Researcher: The binder, a nanobody, covers a patch of loops and neighbouring helix and strand on an HPr domain-containing protein from Spirochaetota.

The target sequence is MVKGTARVTNTKGIHARPSAEIALFAKSVKSTIVLNYDGKTSNPINVLQTIVLEMFEGSEIEIVVTGEDEVEVLEKMKMLISKKYDFA

The starting nanobody is QVQLQESGGGLVQSGGSLRLSCAASRNNFKLRYMGWYRQAPGNQRELVASITLRRRTNYVDSVKGRFTISRDIAENTVYLQMNSLNPEDTAVYYCKGHHYFLFDPEEYWGKGTQVTVSS

Predicted starting complex, target first:
């Protein structure tokens, strides 16, 4: 099990489009992923569960990964949470 | 369409305080995210503070302990209490709100209010 944090930088937060991209990645890995924010949790495979976490711009998200590929998955999840999806 | 209207900007001495207000035009349409952004000349607009419908708050590090965001959900209004102001806080302050759950959520912006902090 590994833990890390990432800050949301996307101006519109982790809304439905980013959540779907994250879910595609989460479905592709062997590790179990848990996102924690403000006392709520999400399995990122579940797009709706991720959306209702309300990860708006500036949110700092705890990522917990457990599995044989946990180190690589943690680093990718940090990048996906901090990615800019919306440009204006 | 939702309209956002800011008030409370002005000129203040260093160390002073200001309180910004931003009201949304439709009380029966609650924005799930409301936030304050600022833009100084020559800079990009940056997040200052934000608050959700559940009253979760986030702050940029440079304002933590000095600024407090709050909201009146019934009046669909957000406030920014700015204490211990310094000249680096000088900027146009914009209110932003958006609804959530869309693949491309629409953002609503105010016109901005000038905050000038003199030494």

Modeller: All structures and binding effects here are computed, not measured. Numbering runs sequentially along each chain, without an antibody scheme. Each round mutates the parent sequence, the best design so far.

Researcher: Should R32Q, Y33D and F103Y together be considered a downgrade from the start?

Modeller: Yes, a predicted downgrade, with no reliable pose. In CDR1, R32 pairs with target E54 and Y33 rests on target F56, so losing a charge and a ring may hurt. CDR3's F103, against target A16 and R17, changes too, so blame is unresolved.

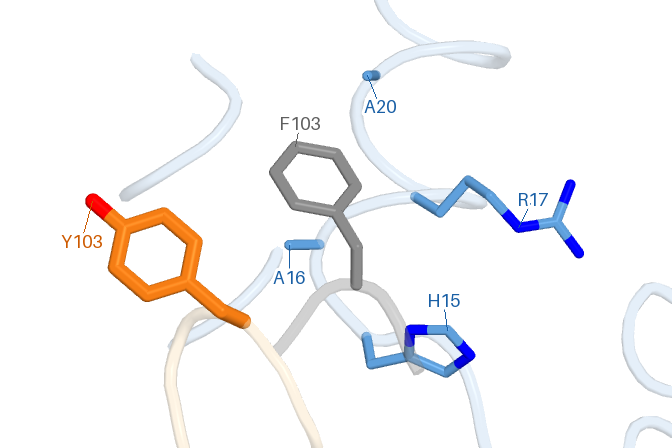
F103Y near target H15, A16 and R17, with the old side chain gray, the new one orange and target residues blue. Dashes in these pictures mark polar contacts in a single prediction; the discussion ignores those that don't recur across predictions.

Researcher: Do Y100F and F103L leave the target bound more firmly?

Modeller: Yes, more firmly in the prediction, and both carry forward. In CDR3, F100 gives up tyrosine's hydrogen bond to the target I14 backbone but keeps the packing around H15, I51 and F56, adding G13. L103 preserves the old contacts. The ring seems to matter more than its hydroxyl.

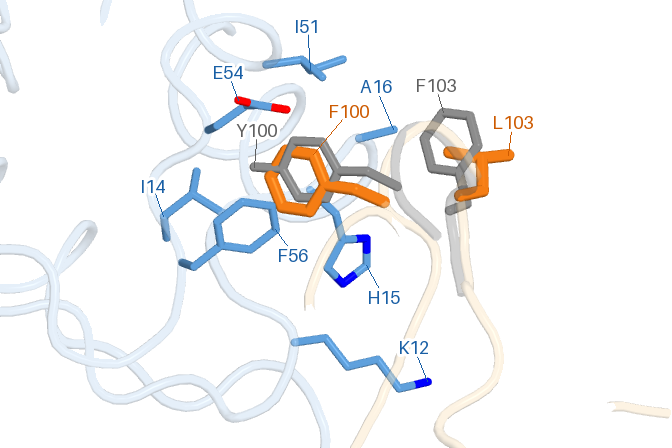
Y100F and F103L among target I14, H15, A16, I51 and F56.

Researcher: Do N58H and H98V favour binding or disfavour it?

Modeller: They are predicted to disfavour it. In the parent sequence, CDR2's N58 hydrogen-bonds to the target G58 backbone, and CDR3's H98 lies against target K12 and F56. The variant's placement is too uncertain to explain the loss.

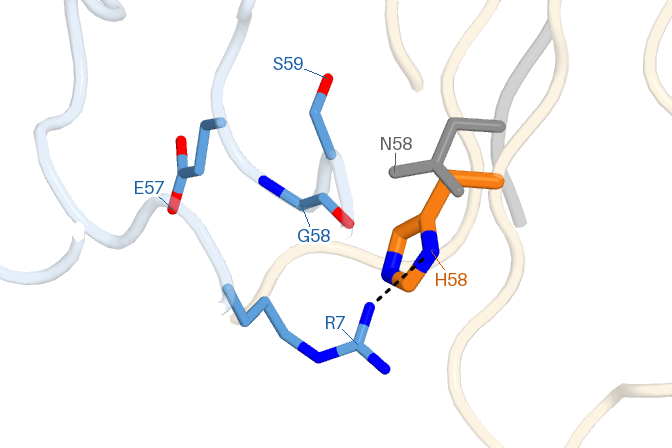
N58H beside target E57, G58 and S59.

Researcher: Do F100W and P105A impair binding?

Modeller: Yes, modelled binding is impaired. They enlarge the ring at 100 and remove a rigid CDR3 proline lying against target K12 and H15. No dependable pose emerges to show why that hurts here.

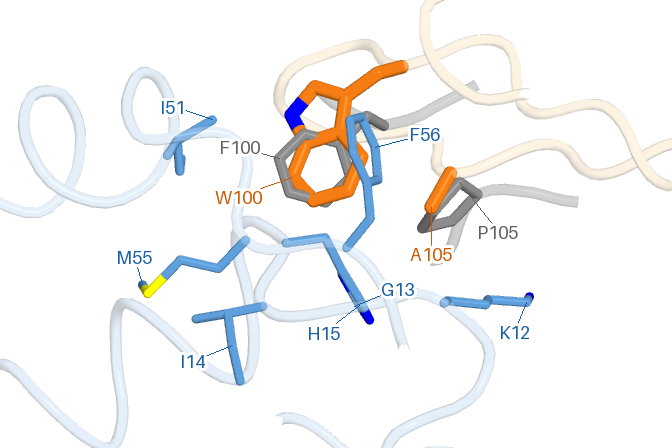
F100W and P105A near target K12, H15, I51 and F56.

Researcher: Is the K96L, F101Y, L103N variant a downgrade?

Modeller: Yes, a computed downgrade, its pose unresolved. Leucine cannot reproduce K96's salt bridge to target E57 or hydrogen bond to the T11 backbone. The other mutations add polarity where CDR3 meets target I51, A16 and R17.

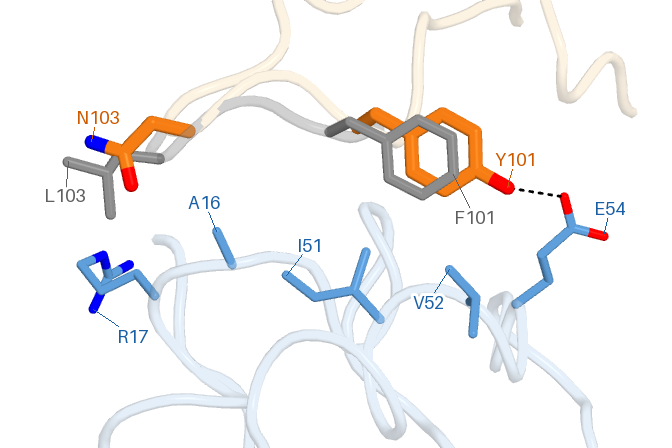
L103N and F101Y near target A16, R17 and I51.

Researcher: Would Y33N, T52V and F100Y hold the target more firmly?

Modeller: No, far less firmly, the model predicts, with no trustworthy pose. All three parent residues touch target F56, so disturbing that cluster may be costly. F100Y merely restores the starting residue.

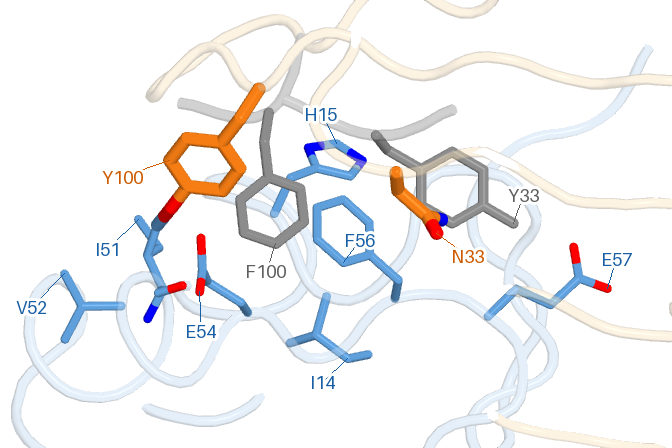
F100Y and Y33N near target I51, E54 and F56.

Researcher: Do Y33R, R56I and D104R favour binding or disfavour it?

Modeller: They strongly disfavour predicted binding, and the pose is uncertain. CDR2's R56 pairs with target D38, and CDR3's D104 with target K12. Isoleucine removes one charge and arginine reverses the other, while the ring at 33 disappears.

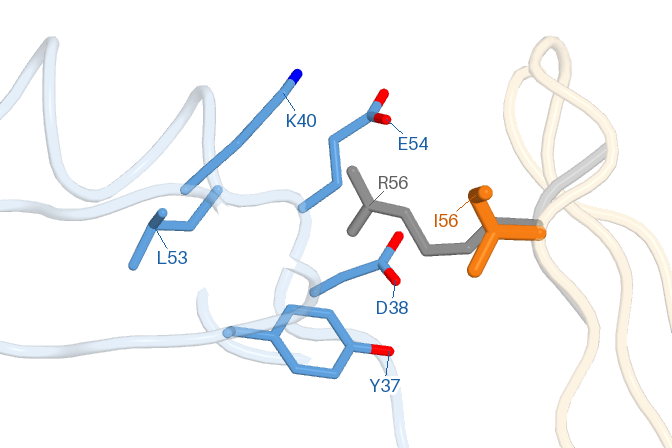
R56I, laid onto the earlier design's pose, near target Y37, D38 and L53.

Researcher: Do R54G, H98V and P105A impair binding?

Modeller: No, they greatly improve predicted binding and enter the parent sequence. CDR2's R54 pairs with target E54 but sits near the like-charged target K40. Glycine removes that possible repulsion and hydrogen-bonds to E54 through its backbone, while binder T52 also gains a bond to E54. V98 and A105 keep their predecessors' contacts, though R32 loses its salt bridge and F100 some packing. Both H98V and P105A appeared in losing variants, so R54G is a plausible contributor, but it is not isolated.

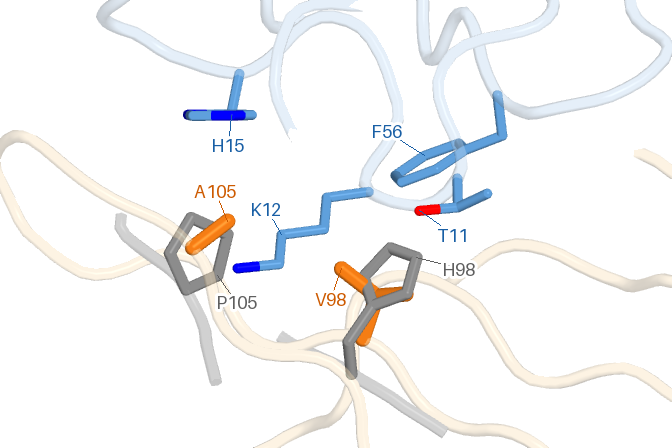
H98V and P105A beside target K12, H15 and F56.

Researcher: Should R32M, V98I and E106D count as a downgrade?

Modeller: Yes, a predicted downgrade. M32 only grazes target F56, where arginine packs properly. I98 retains valine's contacts, and D106 loses a marginal touch on target K12. Poorer cover of F56 may outweigh the backbone bonds binder L103 gains.

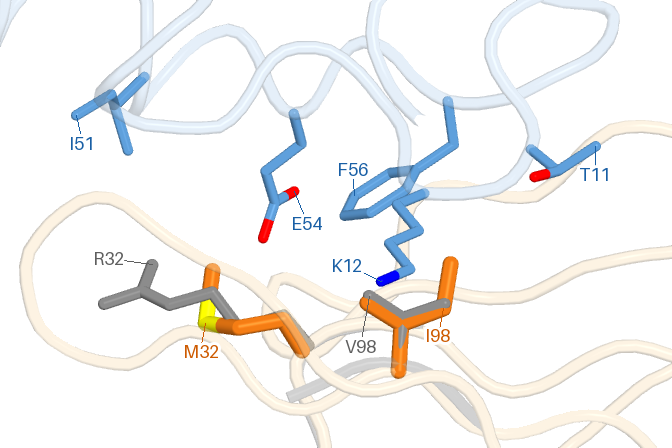
V98I and R32M near target K12, E54 and F56.

Researcher: Do R32K, L53K and E106T leave the target bound more firmly?

Modeller: No, far less firmly in the prediction, without a credible pose. Lysine keeps R32's charge but lacks its flat end, which may suit target F56. Binder L53 and E106 hardly reach the target, so contacts explain little.

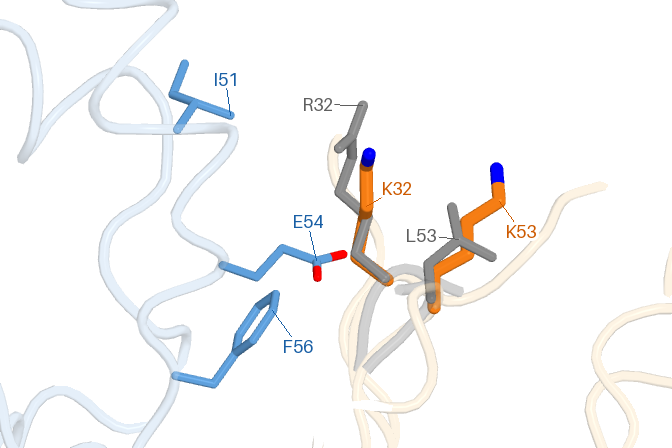
R32K and L53K near target I51, E54 and F56.

Researcher: Do T52D, R56K and E106F favour binding or disfavour it?

Modeller: They heavily disfavour computed binding, leaving the placement unclear. Aspartate puts negative charge where T52 hydrogen-bonds to acidic target E54. Lysine may also struggle to bridge target D38 and E54 as R56 does.

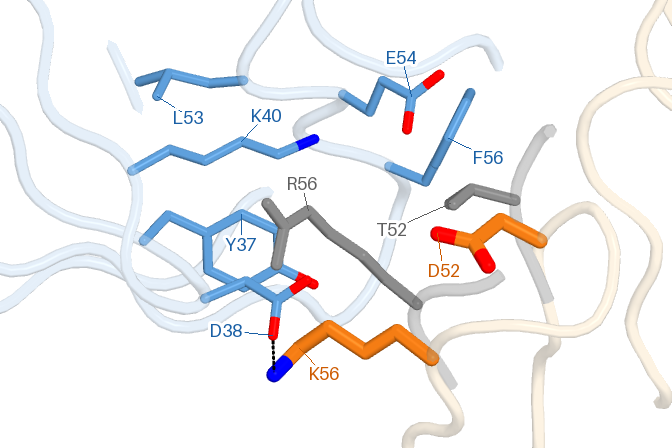
R56K and T52D near target D38, K40, E54 and F56.

Researcher: Do T52L, F100R and E106Q impair binding?

Modeller: Yes, predicted binding is badly impaired. L52 loses the hydrogen bond to target E54, and binder G54's goes too. R100 bonds to the target I51 backbone and still touches F56, but loses the ring's packing on H15 and I51, suggesting that this site prefers an aromatic. Q106 stays peripheral.

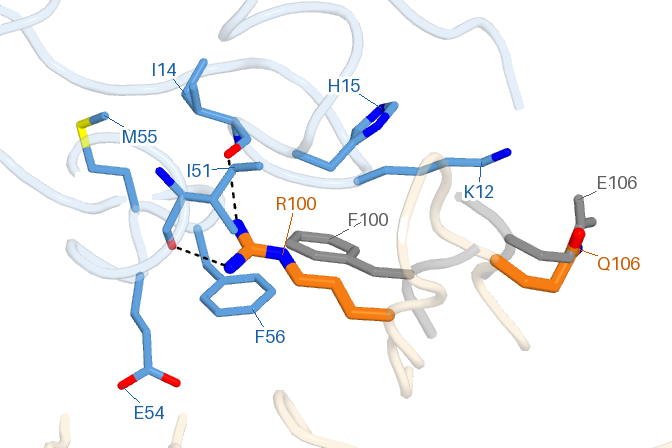
F100R and E106Q near target K12, H15, I51 and F56.

Researcher: Is Y33K with E106D a downgrade?

Modeller: Yes, a large predicted downgrade, with no settled pose. E106 only brushes target K12, so the likelier cause is replacing the ring against target F56 with a flexible, charged chain.

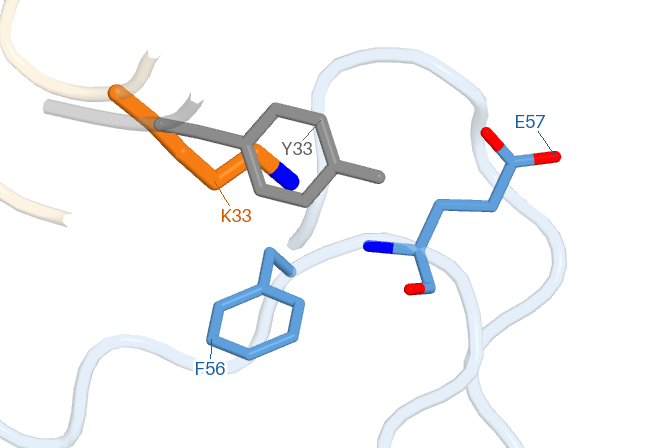
Y33K beside target F56 and E57.

Researcher: Would N58I, L103T and E106P hold the target more firmly?

Modeller: No, modelled binding is far weaker and the pose doubtful. Isoleucine cannot make N58's hydrogen bond to target G58, and proline might distort CDR3. Positions 103 and 106 have little contact to lose.

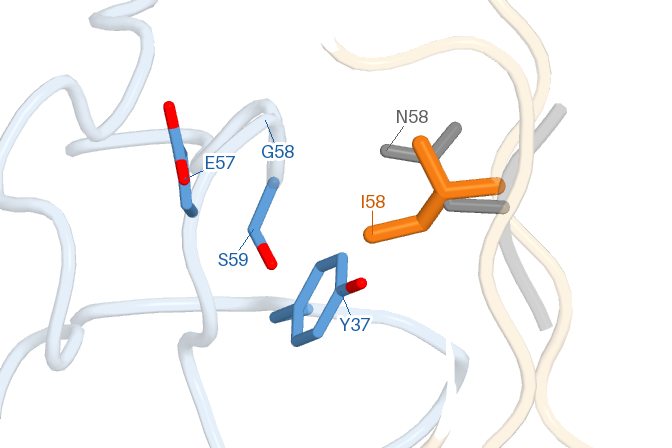
N58I near target Y37, E57 and G58.

Researcher: Do T52V, G54D and L103V favour binding or disfavour it?

Modeller: They disfavour it, the model predicts. V52 still touches target F56 but lacks the hydroxyl for E54, and D54 loses glycine's backbone bond there. Binder R56 also releases E54, and new salt bridges from R32 and R55 apparently do not compensate. V103 remains marginal.

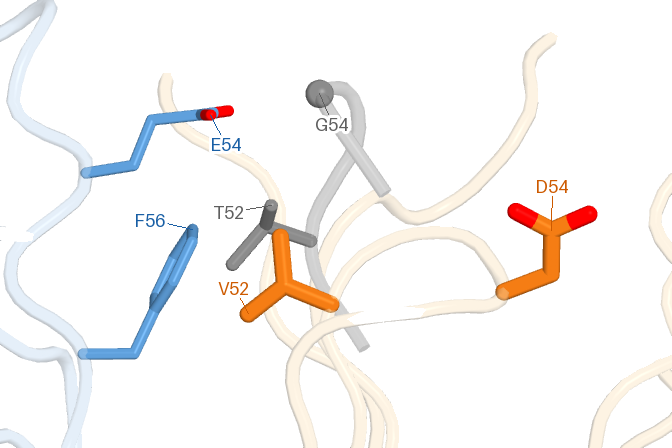
T52V and G54D beside target E54 and F56.

Researcher: Do Y33M, K96E and L102I impair binding?

Modeller: Yes, computed binding is severely impaired. M33 still packs against target F56, and position 102 still just skims A16. E96 loses lysine's bonds to target T11 and E57, making the charge reversal the main suspect.

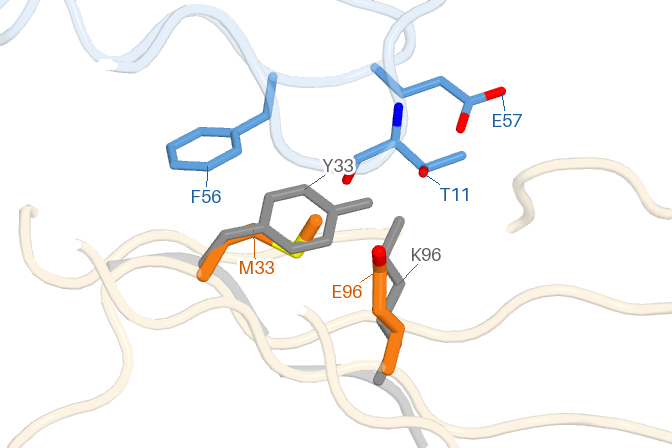
Y33M and K96E near target T11, F56 and E57.

Researcher: Should T57I, N58H and F100W be considered a downgrade?

Modeller: No, a predicted upgrade, and all three carry forward. W100 hydrogen-bonds to the target K12 backbone and extends packing to G13 and I14, plausibly filling the site better. H58 trades a hydrogen bond for packing on target G58, I57 makes no lasting contact, and R32 regains its salt bridge. N58H and F100W each lost in earlier combinations, so context seems to matter.

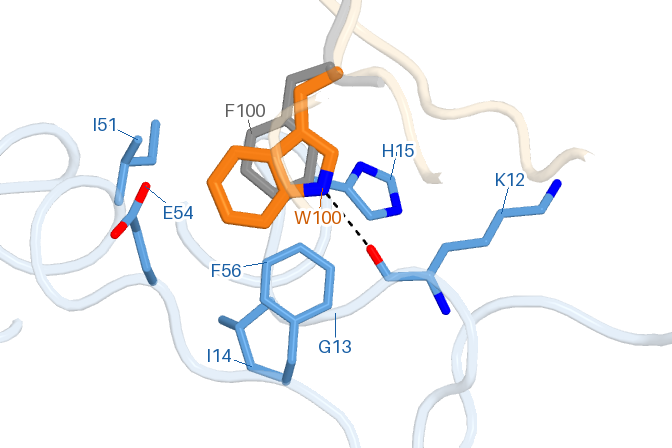
F100W among target K12, G13, I14, H15, I51 and F56.

Researcher: Do R56Y, D104Y and E107Y leave the target bound more firmly?

Modeller: No, far less firmly in the prediction, and the pose shifts. Y56 loses arginine's salt bridges to target D38 and E54, and Y104 loses one to R17. Binder T52 and G54 also release E54. New hydrogen bonds from Y56 to target E60 and Y107 to K12 seem poor compensation.

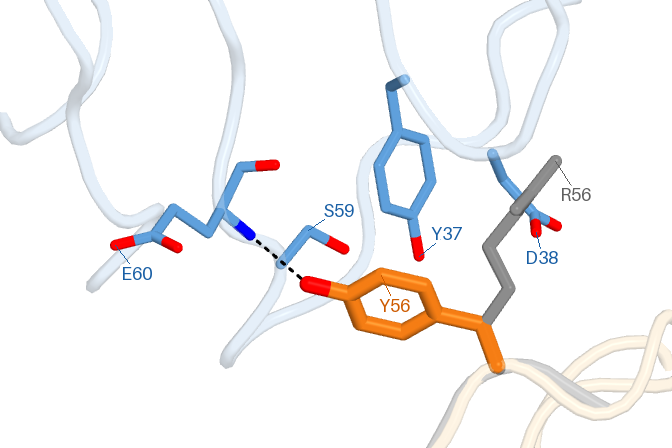
R56Y, with the old binder laid onto the new pose, near target Y37, D38 and E60.

Researcher: Do Y33G, R55K and A105S favour binding or disfavour it?

Modeller: They are predicted to disfavour it. Glycine leaves almost nothing against target F56, the likeliest cost. K55 is as peripheral as arginine, and S105 exchanges a backbone bond to target K12 for a hydrogen bond to H15.

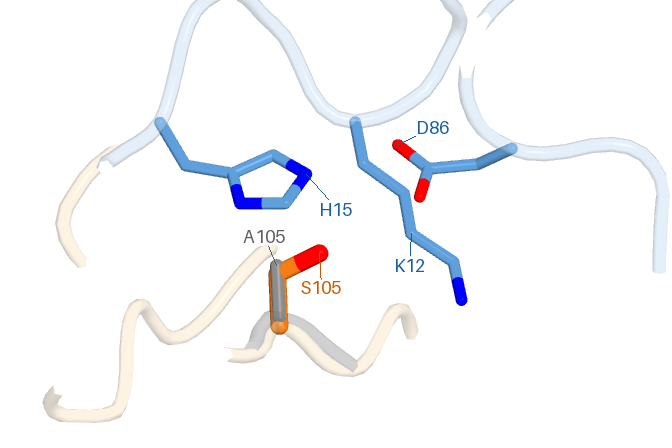
A105S near target K12, H15 and D86.

Researcher: Which design comes out best?

Modeller: The one carrying R54G, T57I, N58H, H98V, Y100W, F103L and P105A, which is predicted to bind far better than the start, with a confidently modelled interface.

Its sequence is QVQLQESGGGLVQSGGSLRLSCAASRNNFKLRYMGWYRQAPGNQRELVASITLGRRIHYVDSVKGRFTISRDIAENTVYLQMNSLNPEDTAVYYCKGVHWFLLDAEEYWGKGTQVTVSS

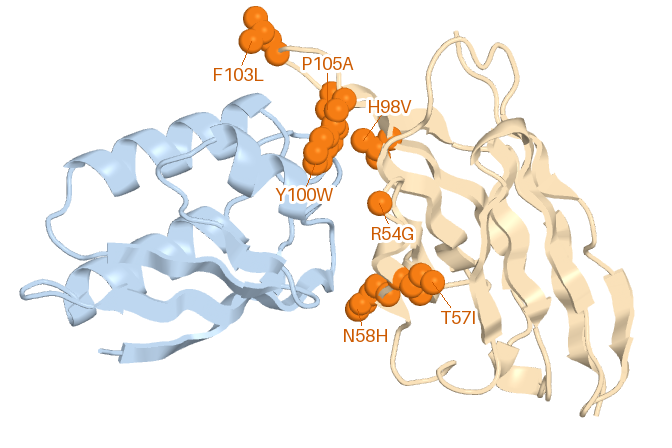
The final complex, with the target pale blue, the binder pale orange and side chains that differ from the start as orange spheres.

Researcher: What does this target want from a binder?

Modeller: The predictions favour covering target F56 with binder R32, Y33, T52 and V98, and an aromatic at 100, here tryptophan, reaching target G13 through H15 and I51. They favour charged partners around that patch: binder R56 for target D38 and E54, K96 for E57, and D104 for nearby basic residues. Binder T52's hydroxyl and G54's backbone also hold target E54, A105's backbone holds K12, and framework Y37 and L47 meet E57.

They disfavour losing the ring at 33, replacing threonine at 52, putting arginine at 100, and removing or reversing those paired charges. Because mutations always came in groups, these preferences are inferences, and a mutation that loses in one combination can belong to a better design in another.